# Editing a minibinder against a Eubacterium FMN reductase-like protein

The target is the NADPH-dependent FMN reductase-like domain-containing protein from Eubacterium.

Target sequence: MKIVGIHGSPRPQGNSTVLVDAVLEGAKEKGAAVQSFNLNALNIKGCQACGACHKNKDIFCVQKDDMERIYEAIADADAVVIGSPIYMAQMSAQTMLFLNRLYAFMYTTQDGKSHFKIGPKRVVTVYSQGAPMAGHYVPYFDMSDASFGMMLQGKVESRIVCANAYTDELIADAREAGKKLAE

Starting binder: HPALDDALDRAEDFIKFAPDPAEEKREFERELQRILEALENGELDDEEVKDEAESALIDAFHEVMQ

The two are predicted to dock like this:
């Protein structure tokens, strides 16, 4: 079992960072191999809308940046854990760059039909928000989760939301999600 | 067919964001039914049904979520 963690927070000790790490620790307790990426520490450009990836199932994106390592890690993984803070009612810019670049996992055959280049992945999402009501952004989370699920050929099986501050109970819930992900 | 059932289950996550979710669901179900009929008529085999279901799902997602 291989699991990739994606940190969308610019803060090394941000609430989503702590909770993503808790999910990954739960998975490691079950013997999973874990690799994580701090998006803010990487050089990742936005999708250039060039379409080159969709014409070639043997590559991911033609851009030569740090997404190359992420594409390879996710392609080899069984699961992906994605965390982001909520800024201006949206995921961080770093997380949005990552999401936009997942478009490279699709290709189109000459008959105009679309396919995925990778096998299905299990997905866990983690969001941290300043607003104290955990349900405040659910419509947005439903949209972002639908996008992550589709691009990774799965469904988000757990969503973890930190409203304002995490508790020991939320940390335990995150660890449990990681254990389930590794089973 | 498992591939058609899986496609419908995955579509549920985004169909609710369509301007008319009920009409979007009916249209997607009609497309899945066309794929099933093609299998029954011998026009597709089981692996081709998987490919068609995948393509139909991606097309529906693009239409709703862009």
């Amino acid at each position: 079992m291989k699991i990739v963690g994606i940190h969308g927070s610019p803060r090394p000790q941000g609430n989503s960072t702590v909770l993503v790490d808790a999910v990954l620790e739960g998975a490691k307790e079950k013997g999973a191999a874990v690799q994580s990426f701090n998006l803010n520490a990487l050089n990742i450009k936005g999708c250039q809308a060039c379409g080159a990836c969709h014409k070639n199932k043997d590559i991911f994106c033609v851009q030569k940046d740090d997404m190359e390592r992420i594409y390879e890690a996710i392609a080899d993984a069984d699961a992906v854990v994605i965390g982001s803070p909520i800024y201006m009612a949206q995921m961080s810019a770093q997380t949005m760059l990552f999401l936009n670049r997942l478009y490279a996992f699709m290709y189109t055959t000459q008959d105009g039909k679309s396919h995925f280049k990778i096998g299905p992945k299990r997905v866990v999402t983690v969001y941290s928000q300043g607003a104290p009501m955990a349900g405040h952004y659910v419509p947005y989370f439903d949209m972002s989760d639908a996008s992550f699920g589709m691009m990774l050929q799965g469904k988000v099986e757990s969503r973890i939301v930190c409203a304002n501050a995490y508790t020991d109970e939320l940390i335990a819930d995150a660890r449990e999600a990681g254990k389930k992900l590794a089973e | 067919h498992p591939a058609l059932d899986d496609a419908l289950d995955r579509a549920e996550d985004f169909i609710k964001f369509a301007p008319d979710p009920a009409e979007e669901k009916r249209e997607f179900e009609r497309e899945l039914q066309r794929i099933l009929e093609a299998l029954e008529n011998g026009e597709l085999d089981d692996e081709e049904v998987k490919d068609e279901a995948e393509s139909a799902l991606i097309d529906a997602f693009h239409e709703v979520m862009q």

All structures and binding outcomes here are computed predictions, not measurements.

## Round 1: Asp51→Tyr, Glu54→Phe

With Asp51→Tyr and Glu54→Phe installed, the design is predicted to be a far inferior binder. Both positions lie on the binder's third helix, against target His115. Glu54 also hydrogen-bonds to that histidine and to the backbone of target Phe116, bonds a phenyl ring cannot make. The variant cannot be placed reliably, so its contacts are unknown. The starting design remains the baseline.

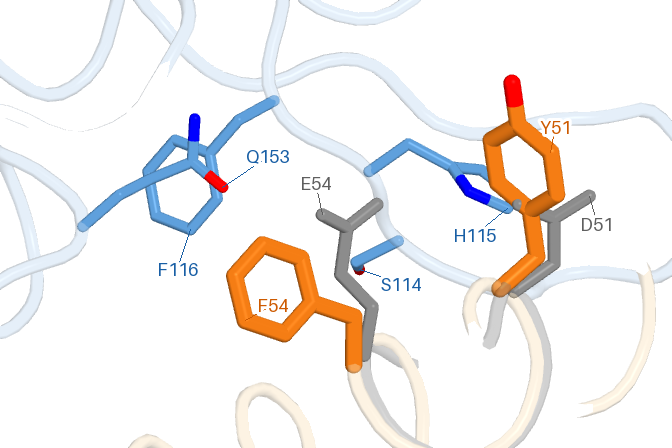
Glu54→Phe and Asp51→Tyr near target Ser114, His115, Phe116 and Gln153, with old side chains gray, new ones orange and target residues blue. Throughout, dashed lines are the polar contacts of just the one model drawn; a bond that most other predictions lack is treated as absent in the text.

## Round 2: Glu52→Asp, Met65→Glu

The Glu52→Asp, Met65→Glu form is predicted to grip the target less tightly, and is dropped. The shorter Asp52 keeps the salt bridge to target Lys113. Met65 grazes target Met143, Ala146 and Ser147, whereas Glu65 only brushes target Ala49. A charge may suit that largely nonpolar patch poorly, but the contacts give no clear cause.

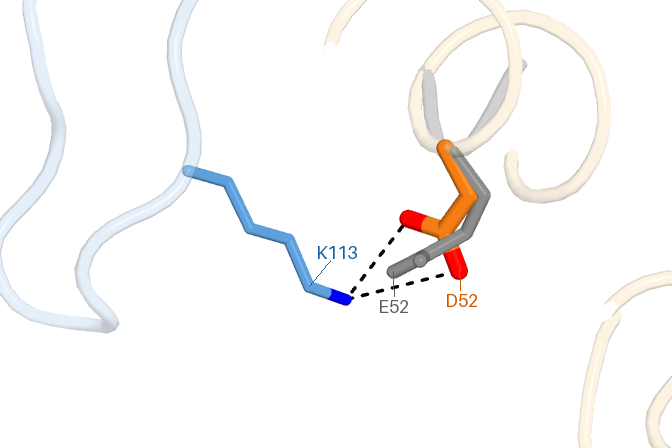
Glu52→Asp beside target Lys113.

## Round 3: Asp6→Arg, Asp9→Ser, Phe14→Ile

For Asp6→Arg, Asp9→Ser and Phe14→Ile, all on the first helix, the computed verdict is detrimental. Neither residue at position 6 holds a steady contact. Ser9 keeps the backbone hydrogen bond to target Lys155 and adds one from its side chain, and Ile14 rests on target Met150, which Phe14 only skims. The cost may lie on the third helix, where Glu54 loses its bond to target His115 and Phe61 leaves target Ser147. The baseline stands.

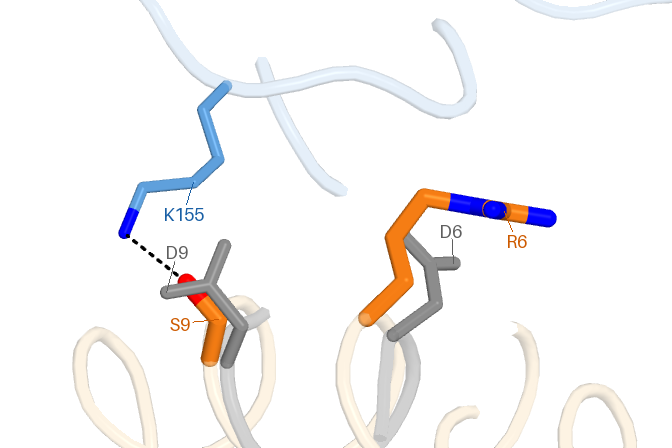
Asp9→Ser and Asp6→Arg, shown with target Lys155.

## Round 4: Arg10→Ile, Phe14→Ile

Predicted binding with Arg10→Ile and Phe14→Ile holds about level. Arg10 lies along target Gln153 and Lys155; Ile10 keeps these and adds Met150 and Gly154, while Ile14 also meets Met150. The extra hydrophobic contact may be offset elsewhere, since Asp9 loses its bond to target Lys155 and Glu54 leaves target His115. Neither edit is kept.

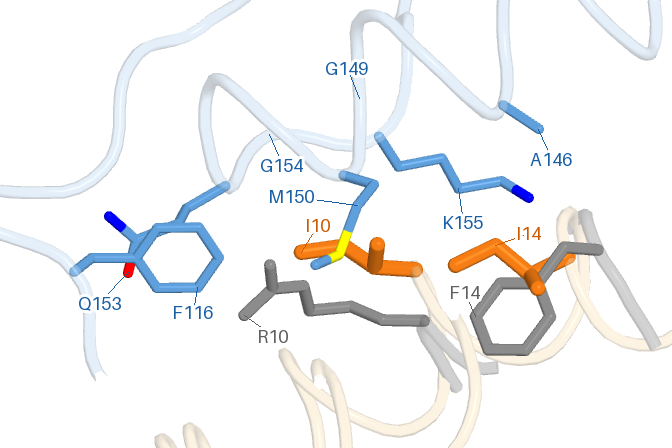
Arg10→Ile and Phe14→Ile near target Ala146, Met150, Gln153, Gly154 and Lys155.

## Round 5: Arg10→Ile, Phe14→Ile, Glu24→Thr

Following Arg10→Ile, Phe14→Ile and Glu24→Thr, the design is expected to bind about as tightly as the baseline, which stays. Both isoleucines again reach target Met150, and the same hydrogen bonds disappear. The only difference from round 4, Thr24, sits on the second helix with no lasting target contact and appears neutral.

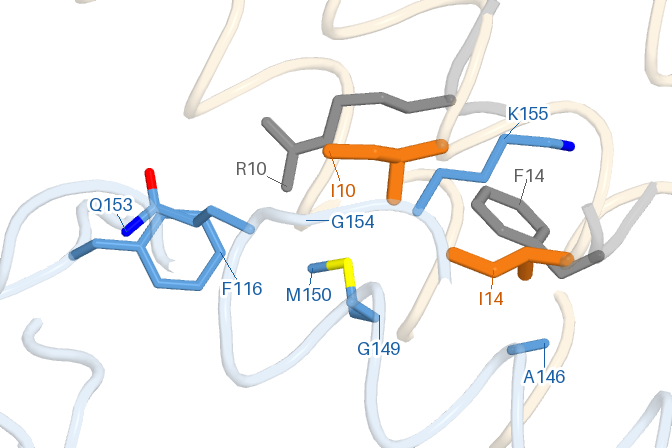
Arg10→Ile and Phe14→Ile with target Phe116, Met150, Gln153 and Lys155.

## Round 6: Arg10→Glu, Glu54→Ser, Ile58→Trp

With Arg10→Glu, Glu54→Ser and Ile58→Trp in place, the model predicts an inferior binder. Glu10 hydrogen-bonds to the target backbone at Met150 and Lys155, but the short Ser54 gives up the bonds to target His115 and Phe116. Trp58 also leaves those two residues, reaching instead to target Tyr103, Met150 and Met151. The new contacts apparently cannot replace the hold on the target's His115–Phe116 strand, and the edits are discarded.

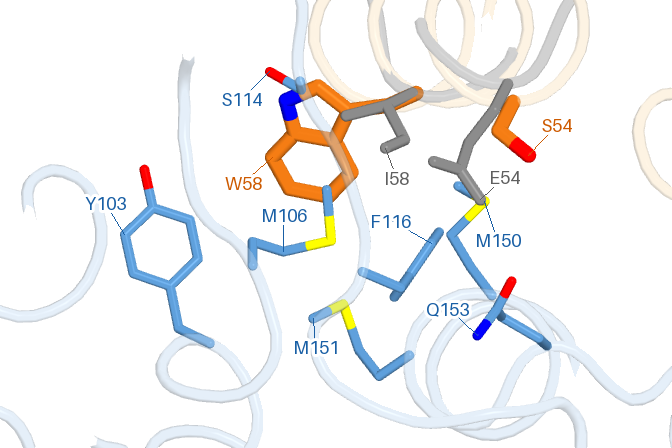
Ile58→Trp and Glu54→Ser among target Tyr103, Met106, Phe116, Met150, Met151 and Gln153.

## Round 7: Arg10→Ile, Asp51→Leu, His62→Phe

The Arg10→Ile, Asp51→Leu, His62→Phe form is predicted to grip the target more tightly, and becomes the baseline. Ile10 moves onto target Met150 and Gly154, and Leu51 lies against target His115 as Asp51 does. His62 scarcely reaches target Tyr103, whereas Phe62 settles against both Tyr103 and Met106. A nonpolar ring suits that aromatic and methionine surface, making it a plausible source of the gain, though it is not tested alone.

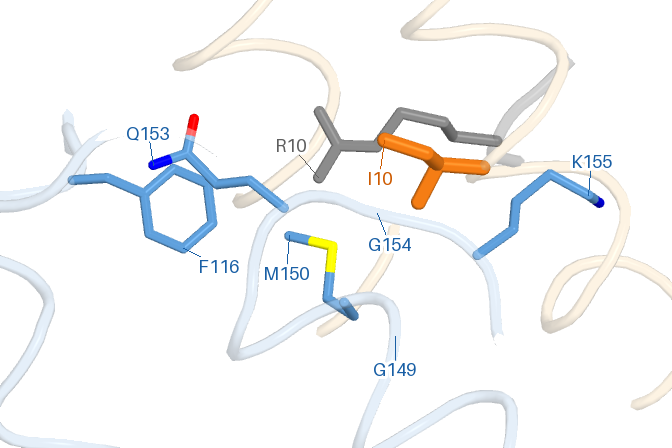
Arg10→Ile near target Met150, Gln153, Gly154 and Lys155.

## Round 8: Asp9→Tyr, Ile10→Thr, Glu54→Leu

For Asp9→Tyr, Ile10→Thr and Glu54→Leu, the computed verdict is severely detrimental. No dependable binding arrangement emerges. The edits remove a negative charge beside target Lys155, put a more polar residue against target Met150, and eliminate the side-chain hydrogen bonds at position 54. As in round 1, a hydrophobic replacement for Glu54 is a suspect. The baseline is unchanged.

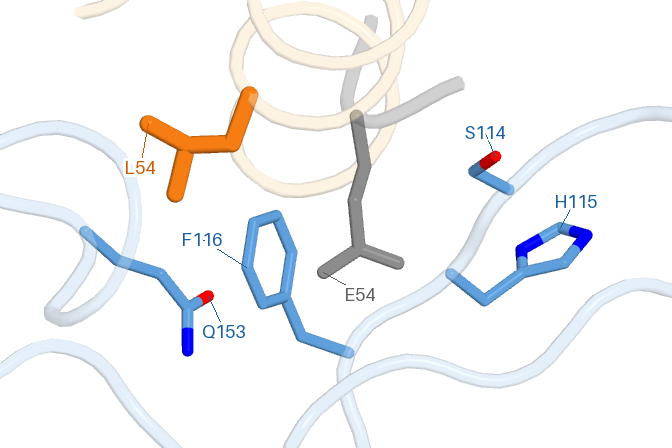
Glu54→Leu near target Ser114, His115, Phe116 and Gln153.

## Round 9: Lys16→Leu, Leu51→Ala, Ile58→Val

Modelled binding with Lys16→Leu, Leu51→Ala and Ile58→Val worsens, so the set is dropped. Leu16 forfeits the salt bridge to target Asp142. Ala51 holds target His115 only through a backbone hydrogen bond, and the smaller Val58 no longer reaches that histidine, though it keeps its other partners. The lost charge pair and thinner packing could both contribute.

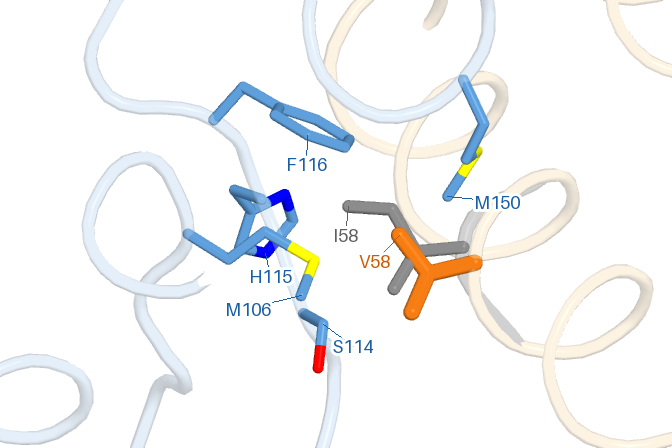
Ile58→Val against target Met106, Ser114, His115, Phe116 and Met150.

## Round 10: Glu54→Gly, Phe61→Leu, Phe62→Ile

Following Glu54→Gly, Phe61→Leu and Phe62→Ile, the design is expected to bind less tightly. Gly54 has no side chain to bond with the target strand, and glycine also tends to destabilize helices. Leu61 keeps target Met150 and gains Met106 but loses Ser147 and Met151, while Ile62 falls away from target Tyr103 and Met106. The smaller residues seem unable to cover the surface the rings span. None is kept.

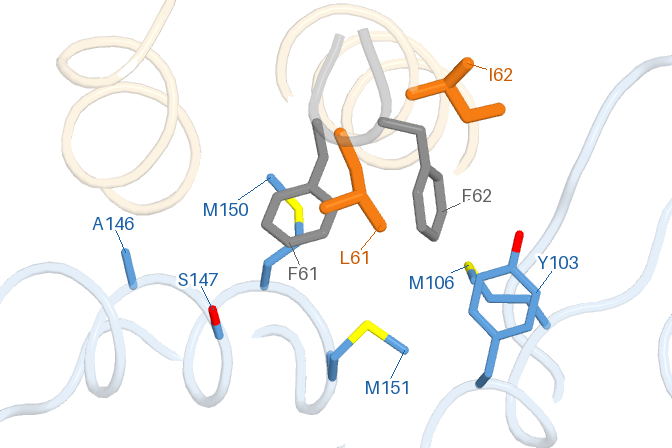
Phe61→Leu and Phe62→Ile near target Tyr103, Met106, Ser147, Met150 and Met151.

## Round 11: Ile10→Arg, Asp45→Ser, Leu51→Asp

With Ile10→Arg, Asp45→Ser and Leu51→Asp installed, the design is predicted to be a roughly equivalent binder. Arg10 returns to target Gln153 and Lys155, Asp51 still touches target His115, and Ser45 sits in a loop with no steady target contact. Undoing two of round 7's edits costs little, which points to Phe62 as that round's main contributor, provided Ser45 is neutral. The baseline keeps Ile10 and Leu51.

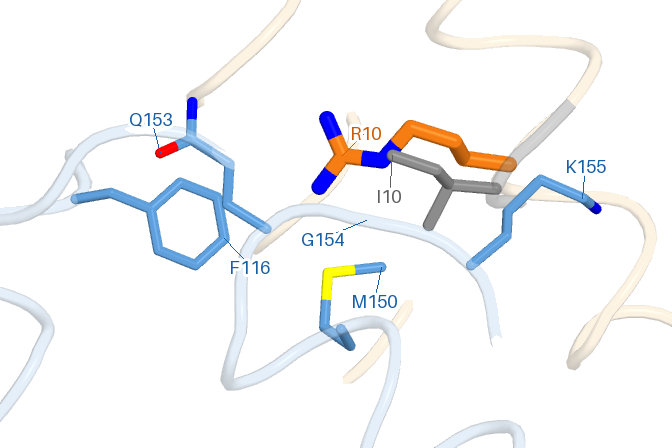
Ile10→Arg near target Met150, Gln153, Gly154 and Lys155.

## Round 12: Asp13→Gln, Glu54→Phe, Ile58→Met

The Asp13→Gln, Glu54→Phe, Ile58→Met form is predicted to grip the target far less tightly, and is discarded. Neutral Gln13 still touches target Ala146 but loses the salt bridge to Lys155. Phe54 lies against target Phe116, Met150 and Gln153 with none of Glu54's hydrogen bonds, and Met58 trades target Ser114 and His115 for Met151. Polar anchors vanish on both helices, and the added nonpolar contact apparently does not compensate.

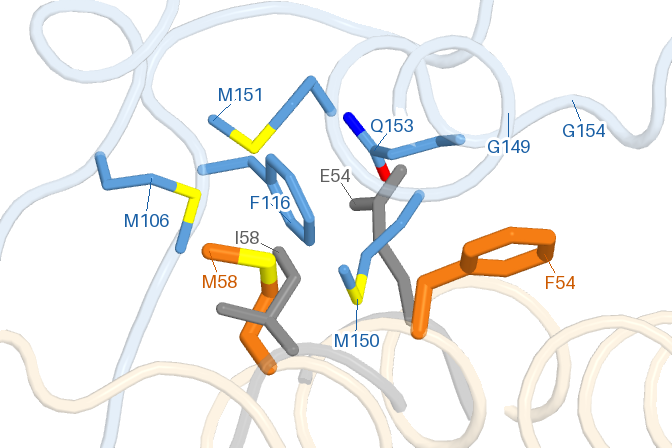
Glu54→Phe and Ile58→Met near target Met106, Phe116, Met150, Met151 and Gln153, with the old binder overlaid on the new pose.

## Round 13: Phe17→Leu, Glu54→Lys, Leu57→Asn

For Phe17→Leu, Glu54→Lys and Leu57→Asn, the computed verdict is detrimental. Leu17 retains target Asp142 and Met143, and Asn57 still meets target Met150, although an amide is a poorer match for methionine. Lys54 abandons the target strand to hydrogen-bond with target Gln153. Its amine cannot accept a hydrogen bond as a carboxylate does, which may explain the move. The baseline stands.

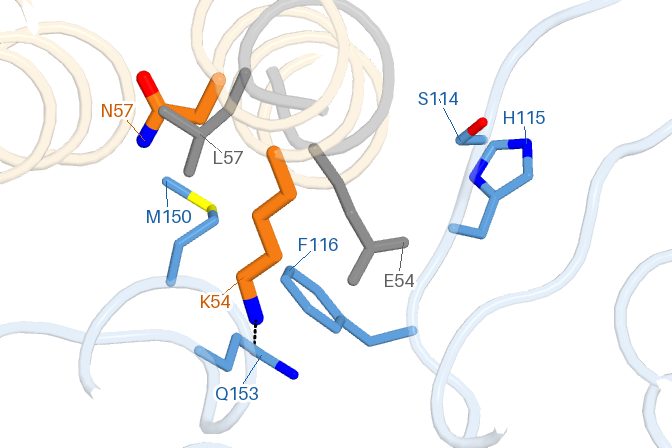
Glu54→Lys and Leu57→Asn near target His115, Phe116, Met150 and Gln153.

## Round 14: Asp9→Ser, Phe28→Ala, Phe61→Tyr

Predicted binding with Asp9→Ser, Phe28→Ala and Phe61→Tyr improves, and all three enter the baseline. Tyr61 keeps the ring's contacts with target Ser147, Met150 and Met151 and adds a hydrogen bond to Ser147. This is the likeliest benefit, though not an isolated one, since Ser9 only grazes target Lys155 and position 28 has no steady contact. Glu54 releases target His115 but stays bonded to the Phe116 backbone, suggesting that the histidine bond is dispensable.

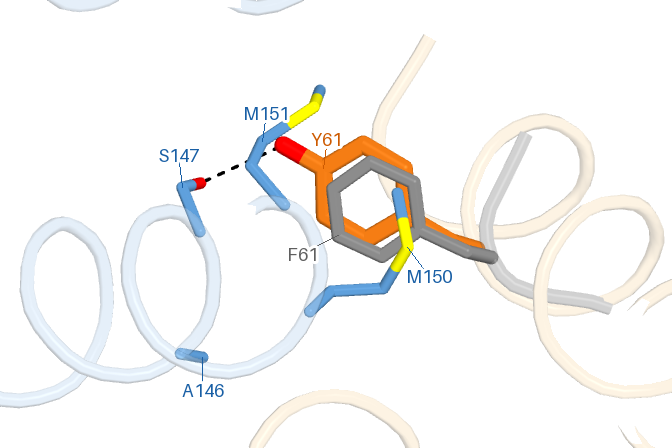
Phe61→Tyr beside target Ala146, Ser147, Met150 and Met151.

## Round 15: Ile10→Val, Phe62→Leu

Following Ile10→Val and Phe62→Leu, the design is expected to bind less tightly. Val10 keeps target Met150 but loses Gln153 and Lys155, and Leu62 hardly reaches target Tyr103 and Met106. Both side chains appear too small, and the return of Glu54's bond to target His115 does not make up the difference. Neither edit is kept.

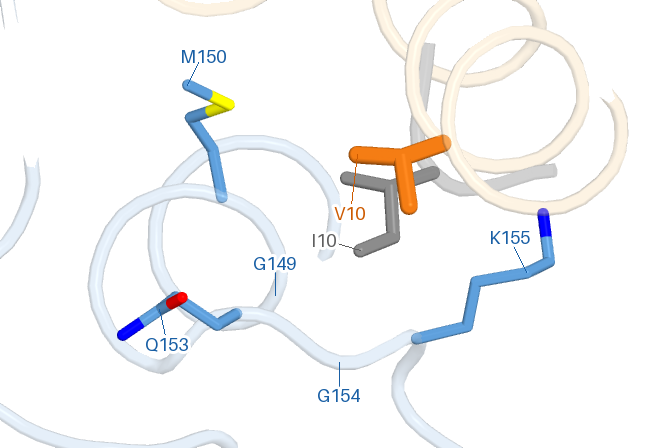
Ile10→Val near target Met150, Gln153, Gly154 and Lys155.

## Round 16: Lys16→Tyr, Phe17→His, Glu54→Trp

With Lys16→Tyr, Phe17→His and Glu54→Trp installed, the model predicts a far inferior binder and cannot position it with confidence. The edits remove the charge that pairs with target Asp142, put a more polar ring beside target Met143, and replace the carboxylate at the target Phe116 backbone with a bulky indole. Any of these could contribute, and the baseline stays.

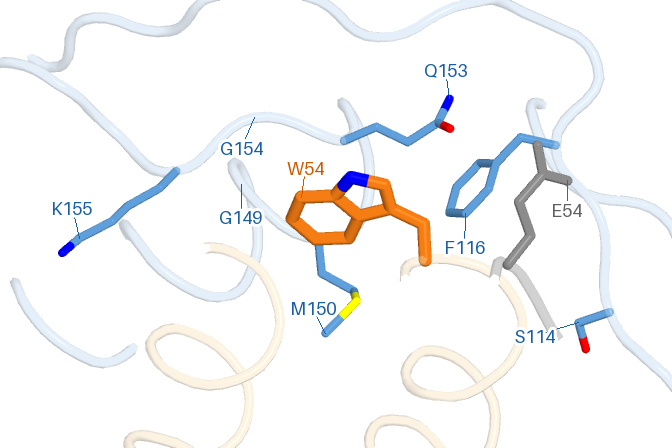
Glu54→Trp near target Ser114, Phe116, Met150 and Gln153.

## Round 17: Asp6→Arg, Leu36→Gln

The Asp6→Arg, Leu36→Gln form is predicted to grip the target more tightly, and becomes the baseline. Asp6 has no stable partner, while the longer Arg6 reaches target Pro120 and Gln153. Phe62 also gains target Met150, and Gln36 stays off the interface. Arg6 is the probable contributor, yet it makes no steady contact in round 3. There Arg10 occupies the space beside target Gln153, so the benefit may depend on having isoleucine at position 10.

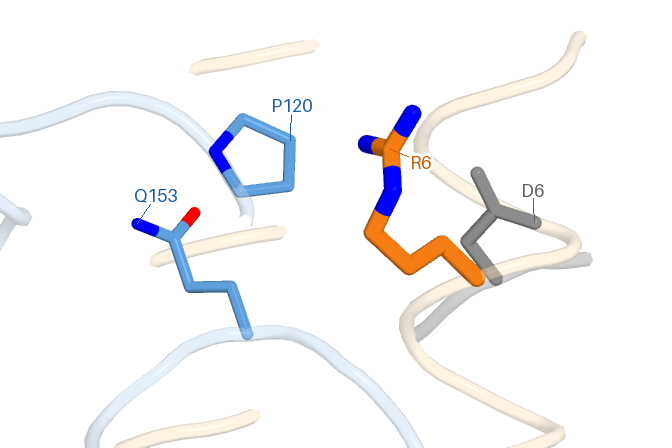
Asp6→Arg beside target Pro120 and Gln153.

## The resulting design

The best design is the round 17 baseline, predicted to bind far better than the start and with a confidently modelled interface. It carries Asp6→Arg, Asp9→Ser, Arg10→Ile, Phe28→Ala, Leu36→Gln, Asp51→Leu, Phe61→Tyr and His62→Phe.

Final binder: HPALDRALSIAEDFIKFAPDPAEEKREAERELQRIQEALENGELDDEEVKLEAESALIDAYFEVMQ

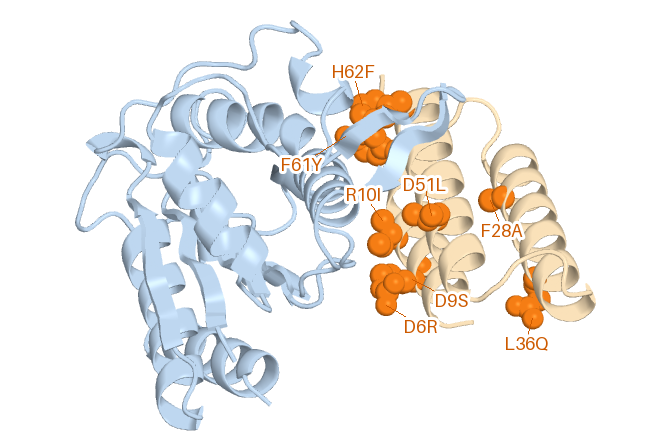
The whole final complex, with the target pale blue, the binder pale orange and side chains that differ from the start as orange spheres.

## What this target wants from a binder

The predictions favor a nonpolar center flanked by polar anchors, presented by the binder's first and third helices. Because edits come in groups, these preferences are inferences.

At the center, binder Ile10, Phe14, Leu57 and Tyr61 surround target Met150, while Ile58 fits against target Met106 and Ser114 through Phe116. Aromatic rings are favored at 61 and 62: tyrosine to bond with target Ser147, and phenylalanine to cover target Tyr103 and Met106. Variants with smaller aliphatic residues there, or with Trp, Val or Met at 58, are all predicted to bind more weakly.

The most consistent signal is to keep Glu54, which hydrogen-bonds to the backbone of target Phe116. Every variant replacing it loses predicted binding, most severely those with Phe, Leu or Trp. The models also favor keeping the salt bridges from binder Asp13, Lys16 and Glu52 to target Lys155, Asp142 and Lys113, respectively, along with Phe17 against target Met143.

At the rim, position 51 accepts Asp or Leu and position 10 accepts Arg or Ile. With Ile10 present, the predictions favor a long Arg6 that extends the interface to target Pro120 and Gln153.